Side-chain changes in a minibinder against a DUF779 domain-containing protein

The target, a DUF779 domain-containing protein from Betaproteobacteria: MEKTFTRIDTTEAADTLIDSLKEKYGEIIFHQSGGCCDGSAPMCYPKGEFYLGGSDVEVGITHGIHFYMGASQFSYWEHTHLTLDAIPGNGGQFSLENGTGMRFIIRSRLYSDEEWAYLSQHPAKHCE

The starting binder, a helical design of 87 residues: HEEEEEEERRTRERIKAISRIHLIQVEEEVEETGNEELIEKIQKALREIREKFAEGEEEEEYNVVLTEVLSLHFMVHQAIKKKRRRQ

Modelled complex:
């Protein structure tokens, strides 16, 4: 059995927030914003209400939700594993969790050599 | 246990090396953003990241440093691209 690795995972706190948002809004997606000075934030949108173009990459699917990022931004994170977490706070403007008392954030770490050996042979797919 | 500690030390050093490269590049690029208020904010962020880098001990602390410098570097690059398009 071959071992596989992911580019993105979620914490239990994020799973809980995702489930509540899916119950309220139906299908949802994530898109990592570019941000300014304070870094970027994961943004949660209803599926179909956010345009994805050829400059977007699907980082992965976690907890049943597609997570996207712009290709130029992805190049900065390409060697890092991302973890979507939820903490107390307010979400970004127009992000679905805004007003719930919780917000999504991204945590990162470098891939291990084993992870990178696998992932470099399974590149992330560009959106069309 | 000794192999695990060596791998952890090697990972920390790799994170630090990558972070250092991005810090240097942001420092070289920041003035090209062309806005004095933005430059000051970026330099403040750089100082804060450098303090965390200098005071860090564990891998998790360096993961935070790496996350912050990658985010900052991408934003600086975007600001430069927007300025060049307007010129």
């Amino acid at each position: 059995m071959e071992k596989t690795f992911t580019r993105i995972d979620t914490t239990e706190a994020a799973d809980t927030l995702i489930d509540s948002l899916k119950e309220k809004y139906g299908e949802i997606i994530f898109h990592q914003s570019g941000g300014c000075c304070d870094g970027s934030a994961p943004m949660c949108y209803p599926k179909g209400e956010f345009y994805l173009g050829g400059s977007d990459v699907e980082v992965g699917i976690t907890h049943g939700i597609h997570f996207y990022m712009g290709a130029s931004q992805f190049s900065y994170w390409e060697h890092t594993h991302l973890t979507l977490d939820a903490i107390p706070g307010n979400g970004g403007q127009f992000s679905l969790e805004n007003g719930t008392g919780m917000r999504f954030i991204i945590r990162s770490r470098l891939y291990s050599d084993e992870e990178w050996a696998y992932l470099s042979q399974h590149p992330a797919k560009h959106c069309e | 246990h000794e192999e695990e500690e060596e791998e952890e030390r090697r990972t920390r050093e790799r994170i630090k090396a990558i972070s250092r490269i991005h810090l240097i590049q942001v420092e070289e690029e920041v003035e090209e953003t062309g806005n004095e208020e933005l430059i000051e904010k970026i330099q403040k962020a750089l100082r804060e990241i450098r303090e965390k880098f200098a005071e860090g001990e564990e891998e998790e602390e360096y993961n935070v440093v790496l996350t912050e410098v990658l985010s900052l570097h991408f934003m600086v690059h975007q600001a430069i691209k927007k300025k060049r398009r307007r010129q």

The site combined a helical stretch of the target bearing Tyr76 and Trp77, a strand running through Ser108 to Leu110, and a loop containing Cys36 and Cys37. The binder's third helix reached all of these, while its first helix met target Leu110 and its second met target Cys37.

All structures and binding outcomes here were computed, not measured. Each variant was built on, and compared with, the best design so far, called the reference.

The first variant changed lysine 41 to alanine and serine 71 to valine. Following these mutations, predicted binding was greatly reduced. Lys41 had rested against target Cys37, while Ser71 had grazed target Gly39, Ser40 and Trp77. The variant had no reliable pose, so its contacts were unknown. Alanine may have been too short, or branched valine too bulky.

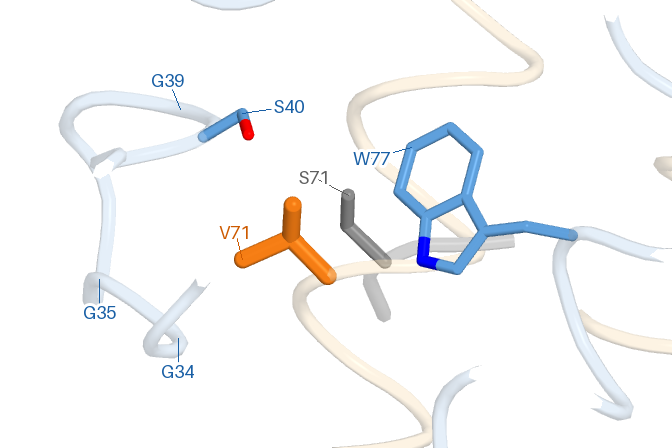
Serine 71 to valine near target Gly39, Ser40 and Trp77, with the old side chain gray, the new one orange and target residues blue. Each close-up shows one of several predicted models, with close polar atoms joined by dashes; the description keeps to bonds found in a majority of the models.

With asparagine 63 changed to leucine and threonine 67 to glycine, predicted affinity fell steeply. Asn63 had lain against target Arg109, and Thr67 had both packed on target Trp77 and hydrogen-bonded to target Ser108. No dependable pose emerged. Glycine has no side chain for either role and tends to destabilize helices, which may have contributed.

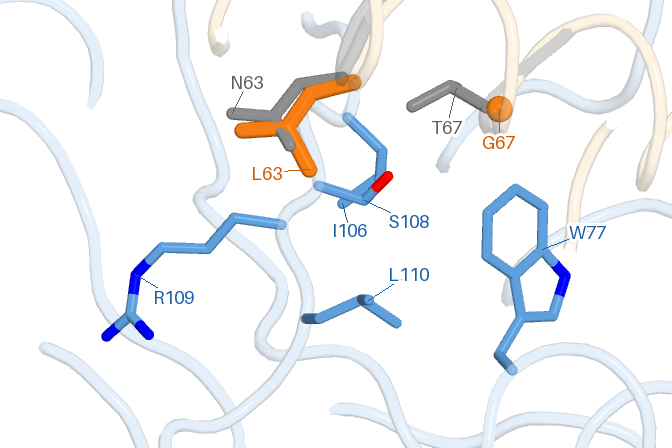
Asparagine 63 to leucine and threonine 67 to glycine, overlaid on the reference pose near target Trp77, Ser108 and Arg109.

A binder with isoleucine 15 changed to methionine, lysine 41 to arginine and phenylalanine 74 to tyrosine was expected to bind far less avidly than the reference. Ile15 had contacted target Leu110, and Phe74 had nestled among target Gly34, Ser72, Gln73 and Tyr76. The variant's placement was uncertain, but those surroundings may have left no room for tyrosine's hydroxyl.

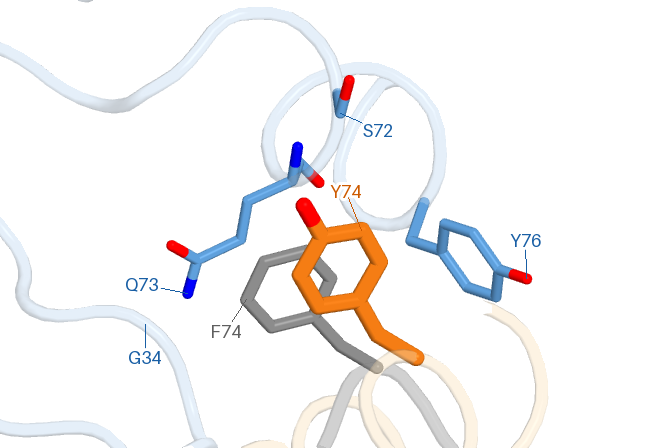
Phenylalanine 74 to tyrosine beside target Gly34, Ser72, Gln73 and Tyr76.

Following mutation of lysine 41 to proline, leucine 70 to valine, histidine 73 to tyrosine and histidine 77 to asparagine, modelled binding was much weaker. Leu70 had leaned on target Trp77, and both histidines had touched target Tyr76, His77 only lightly. No pose was convincing. Proline, which interrupts a helix's backbone hydrogen bonds, was one plausible cause.

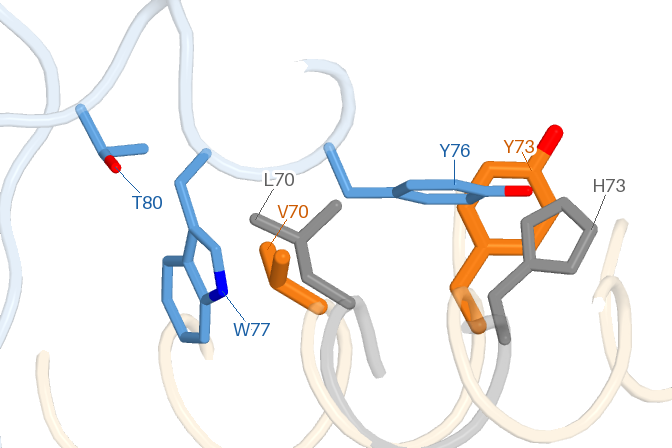
Leucine 70 to valine and histidine 73 to tyrosine near target Tyr76, Trp77 and Thr80.

Changing arginine 14 to serine and leucine 66 to glutamine sharply decreased predicted affinity. Both original side chains had packed against target Leu110, and the variant could not be placed with confidence. An exposed leucine suits a covering of hydrocarbon, including arginine's long stem, and these polar replacements probably offered less of it.

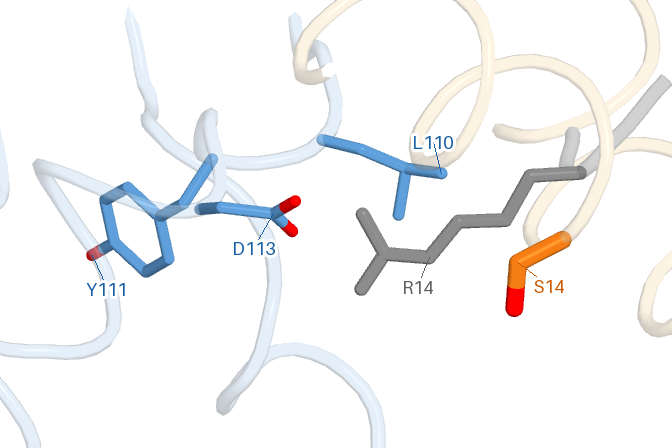
Arginine 14 to serine, overlaid on the reference pose near target Leu110, Tyr111 and Asp113.

The variant with lysine 41 changed to arginine and leucine 66 to asparagine was predicted to bind much less tightly. Again no trustworthy pose resulted. Arginine preserved the charge beside target Cys37, whereas asparagine put a short amide where leucine had met target Leu110. The latter seemed chemically harsher, although their effects could not be separated.

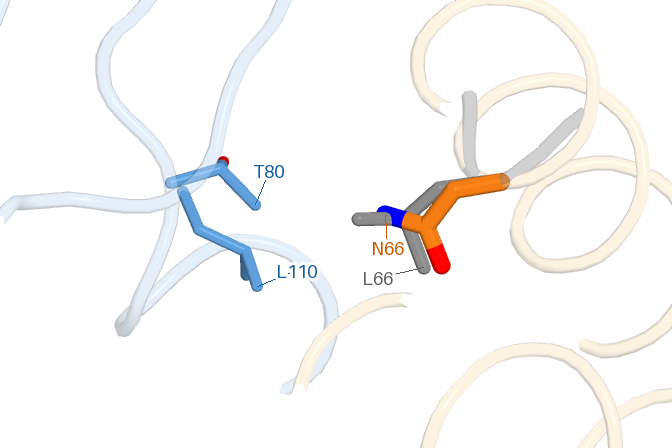
Leucine 66 to asparagine, overlaid on the reference pose near target Thr80 and Leu110.

After leucine 70 was changed to lysine and phenylalanine 74 to alanine, computed binding was greatly diminished. These neighbors on one helical face had covered target Trp77 and Tyr76, respectively. No firm pose was found, but adding a charge and removing a ring would presumably have spoiled the nonpolar packing there.

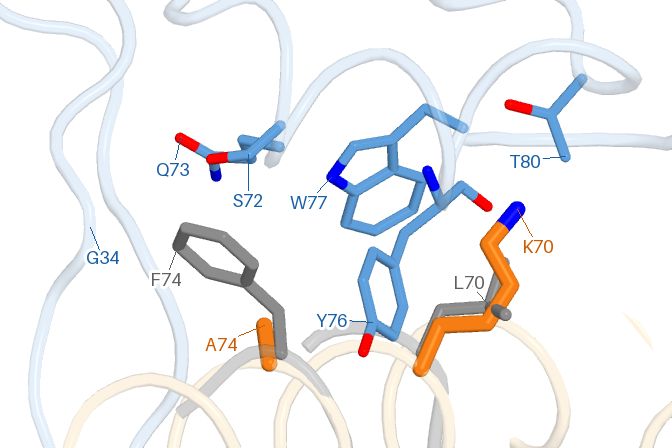
Leucine 70 to lysine and phenylalanine 74 to alanine, overlaid on the reference pose near target Gln73, Tyr76 and Trp77.

With histidine 77 changed to tyrosine and glutamine 78 to methionine, predicted affinity increased. His77 had only brushed target Tyr76, whereas Tyr77 packed against it. Met78, like the glutamine before it, scarcely reached target Gly34, and binder Met75 lost its packing on target Gly39. Fuller aromatic contact was a likely explanation, though the mutations were not tested separately. This variant became the reference.

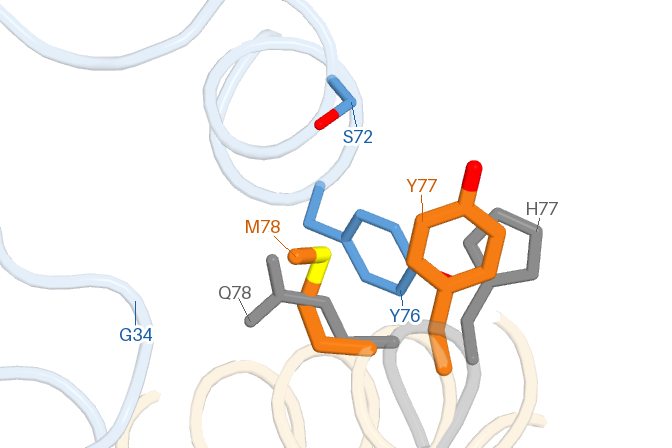
Histidine 77 to tyrosine and glutamine 78 to methionine near target Gly34, Ser72 and Tyr76.

A binder with glutamine 43 changed to arginine and glutamate 57 to lysine was expected to bind less avidly than the new reference. Both mutations added positive charge, but neither position touched the target consistently before or after, so the contacts did not explain the decline.

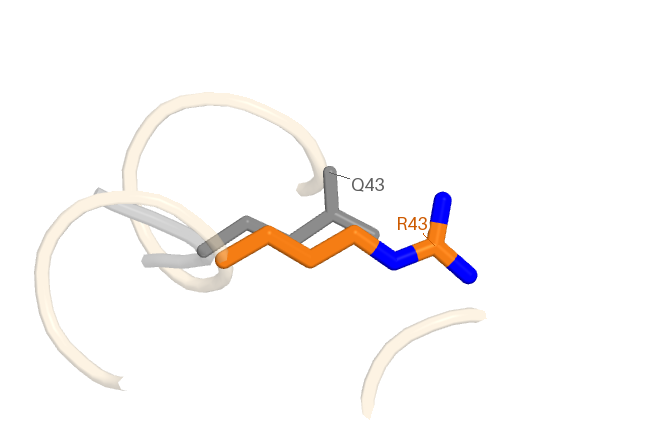
Glutamine 43 to arginine, with no target residue close enough to be drawn.

Following mutation of isoleucine 18 to tyrosine and leucine 66 to threonine, predicted binding dropped substantially. Both original residues had pressed on target Leu110, and the variant lacked a credible pose. Threonine is shorter than leucine and less suited to helices, so the loss did not necessarily count against an aromatic ring at position 18.

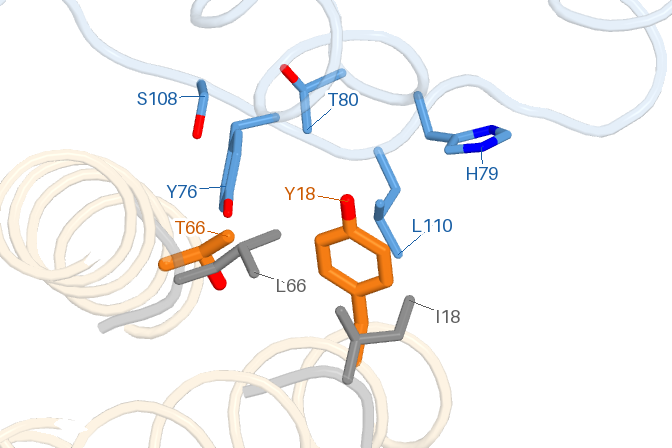
Isoleucine 18 to tyrosine and leucine 66 to threonine near target His79, Thr80 and Leu110.

Changing isoleucine 15 to methionine, asparagine 63 to glutamine, threonine 67 to serine and phenylalanine 74 to methionine greatly lowered modelled affinity. In the reference, Thr67 hydrogen-bonded to target Ser108, including its backbone. The variant's pose was unresolved. Serine retained a hydroxyl but lacked threonine's methyl group, and methionine lacked phenylalanine's flat ring, so individually mild substitutions may together have loosened the fit.

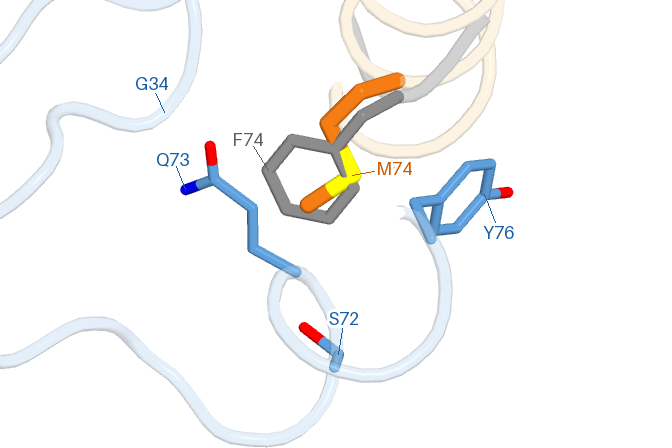
Phenylalanine 74 to methionine, overlaid on the reference pose near target Gly34, Ser72, Gln73 and Tyr76.

The variant with isoleucine 18 changed to tryptophan, isoleucine 24 to arginine and tyrosine 62 to histidine was predicted to bind more avidly. Trp18 kept isoleucine's contact with target Leu110 and also reached target His79. Positions 24 and 62 made no lasting target contact in either design. The broad indole ring therefore seemed the likeliest contributor, though indirect effects remained possible. All three mutations passed into the reference.

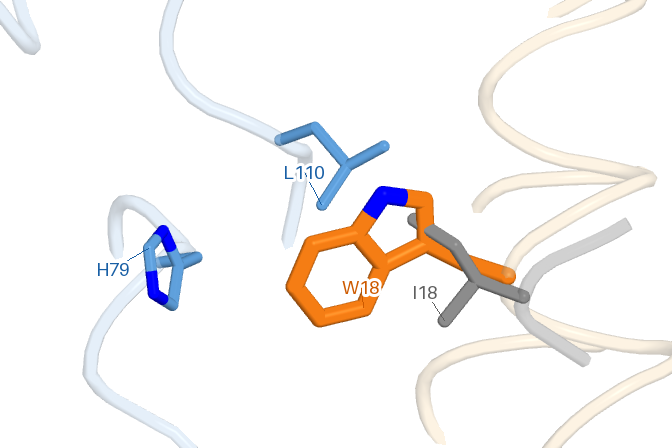
Isoleucine 18 to tryptophan beside target His79 and Leu110.

After isoleucine 15 was changed to lysine and asparagine 63 to glutamate, computed binding was markedly reduced. The old residues had contacted target Leu110 and Arg109, respectively. Glutamate might have paired with that arginine, but there was no reliable pose to show it. Placing lysine's charge beside the target leucine may have been costly.

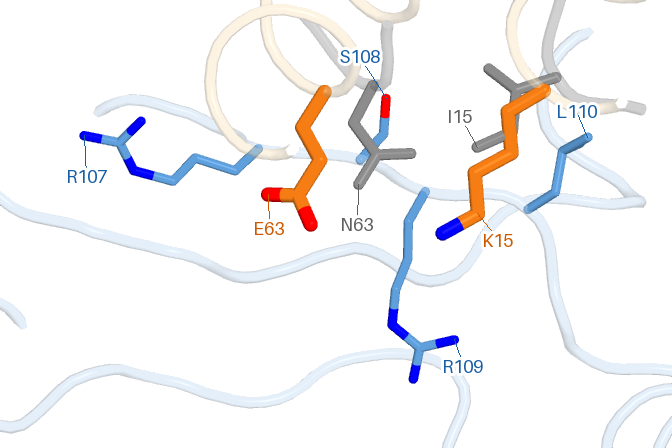
Isoleucine 15 to lysine and asparagine 63 to glutamate near target Arg107, Arg109 and Leu110.

With arginine 14 changed to lysine, isoleucine 15 to methionine, phenylalanine 74 to isoleucine and tyrosine 77 to serine, predicted affinity decreased greatly. Lys14 formed a salt bridge with target Asp113, replacing arginine's packing on target Leu110 and hydrogen bond to the backbone of target Tyr111. Met15 still met target Leu110. Ile74 kept target Gln73 and Tyr76 but exchanged Gly34 and Ser72 for Ser40 and Trp77. Ser77 hydrogen-bonded to target Tyr76 instead of packing on it, and binder Lys41 lost a hydrogen bond to the backbone of target Cys37. The new polar contacts apparently could not compensate for what was lost.

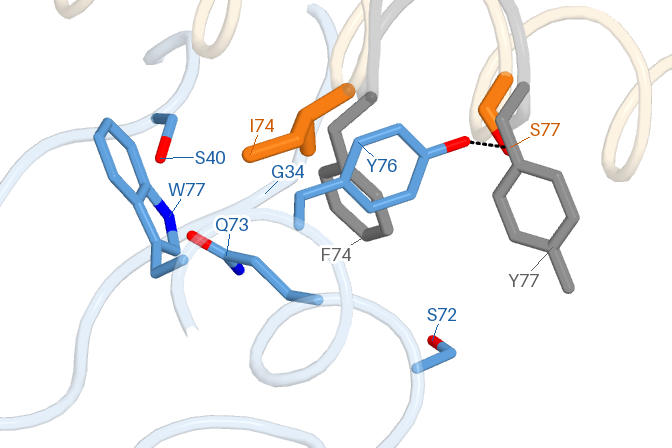
Phenylalanine 74 to isoleucine and tyrosine 77 to serine near target Ser40, Gln73, Tyr76 and Trp77.

A binder with threonine 67 changed to tryptophan and histidine 73 to phenylalanine was expected to bind far more weakly. Its position on the target was uncertain. Phenylalanine kept a ring to offer target Tyr76, but tryptophan removed the hydroxyl suited to target Ser108 and was probably too large for threonine's place beside target Trp77.

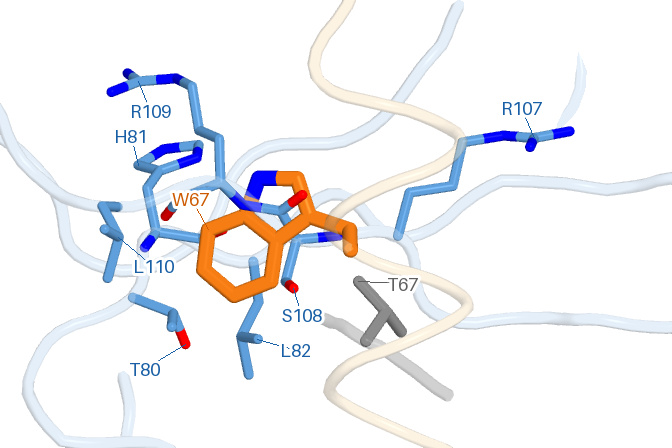
Threonine 67 to tryptophan, overlaid on the reference pose near target Thr80, Ser108 and Leu110.

Following mutation of isoleucine 15 to threonine, glutamate 58 to glycine, serine 71 to alanine and methionine 75 to alanine, predicted binding was enhanced. Thr15 only skimmed target Leu110, and loop position 58 stayed clear of the target. Ala71 still packed on target Trp77 but lacked serine's hydrogen bond to the backbone of target Ser40. Ala75 packed on target Cys36, which methionine had merely grazed. Binder Leu38 gained contact with target Cys37, while Lys41 lost its hydrogen bond there. Smaller side chains perhaps let the target's cysteine loop settle against the binder. This variant became the reference.

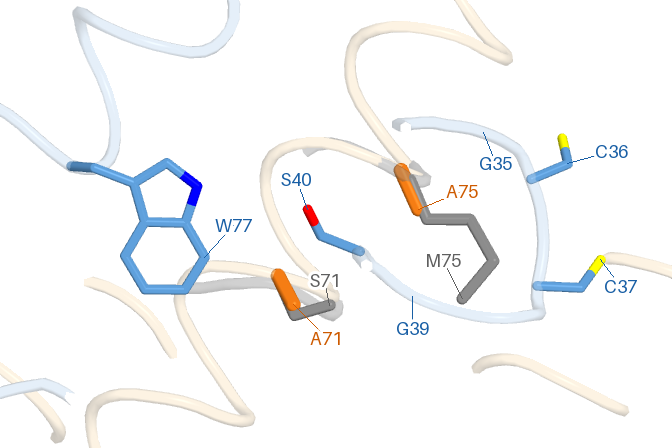
Serine 71 to alanine and methionine 75 to alanine near target Cys36, Cys37, Ser40 and Trp77.

Changing glutamine 25 to glutamate and valine 64 to aspartate caused a large decrease in predicted affinity. Neither original residue had steadily touched the target, and the variant gave no dependable pose, so contacts offered no explanation. Aspartate, which is charged and poorly suited to helices, might have disturbed the binder itself.

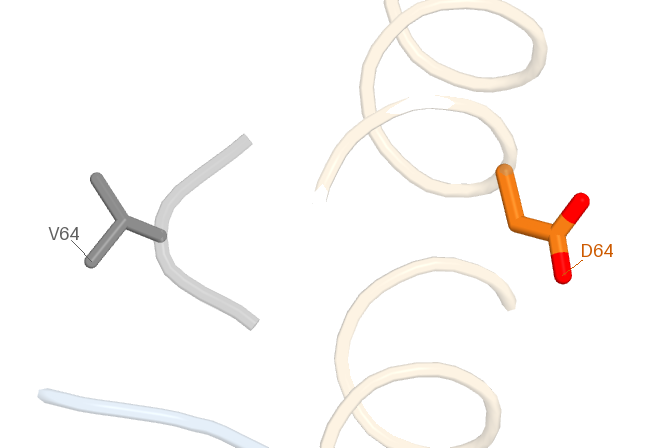
Valine 64 to aspartate, overlaid on the reference pose, with no target residue near enough to be drawn.

The variant with leucine 66 changed to methionine, alanine 75 to glutamate, tyrosine 77 to phenylalanine and alanine 79 to tyrosine was predicted to bind far less avidly. The first three positions had packed on target Leu110, Cys36 and Tyr76, respectively, while Ala79 had made no regular contact. No pose was secure. The mutations at 66 and 77 were conservative, making a charged glutamate against the cysteine loop a reasonable suspect.

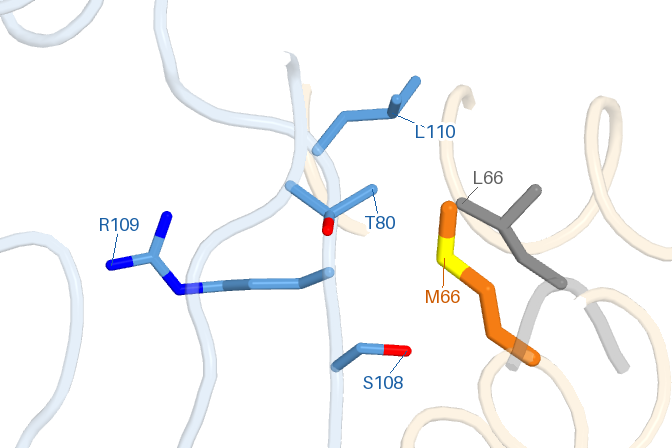
Leucine 66 to methionine near target Thr80, Ser108, Arg109 and Leu110.

The best design was therefore the variant that introduced Thr15, Gly58, Ala71 and Ala75, having inherited Trp18, Arg24, His62, Tyr77 and Met78. It had a confidently modelled interface and was predicted to bind far better than the starting design.

Its sequence: HEEEEEEERRTRERTKAWSRIHLRQVEEEVEETGNEELIEKIQKALREIREKFAEGEGEEEHNVVLTEVLALHFAVYMAIKKKRRRQ

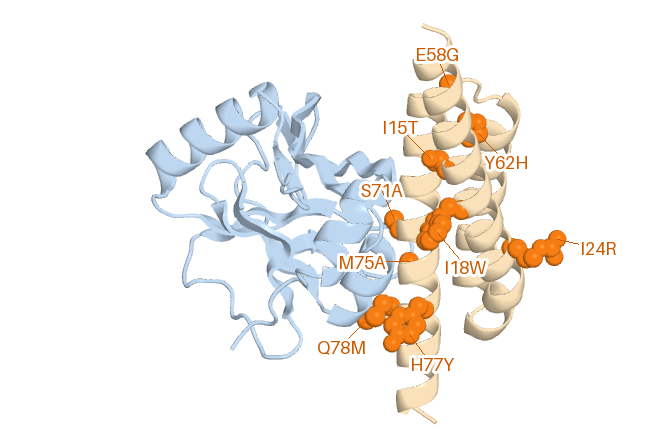
The whole final complex, with the target pale blue, the binder pale orange and side chains that differ from the start as orange spheres.

Because mutations always came in groups, preferences at single positions remained inferences. The predictions favored a largely nonpolar covering for target Leu110, supplied by binder Leu66, the stem of Arg14 and a broad Trp18 that also reached target His79. Around target Tyr76 they favored rings, namely binder Phe74, His73 and Tyr77. Target Trp77 was best served by binder Leu70, Ala71 and Thr67, whose hydroxyl also suited target Ser108, with binder Asn63 alongside target Arg109. At the target's cysteine loop, they favored a small binder Ala75 against Cys36, and binder Leu38 and Lys41 against Cys37.

The predictions disfavored every variant that replaced binder Arg14, Lys41, Asn63, Leu66, Thr67, Leu70, His73 or Phe74, even conservatively. They also argued against placing charges on the nonpolar contacts, adding bulk at binder positions 67 and 71, putting proline or glycine in the contacting helices, and assuming that positions away from the interface could be changed freely.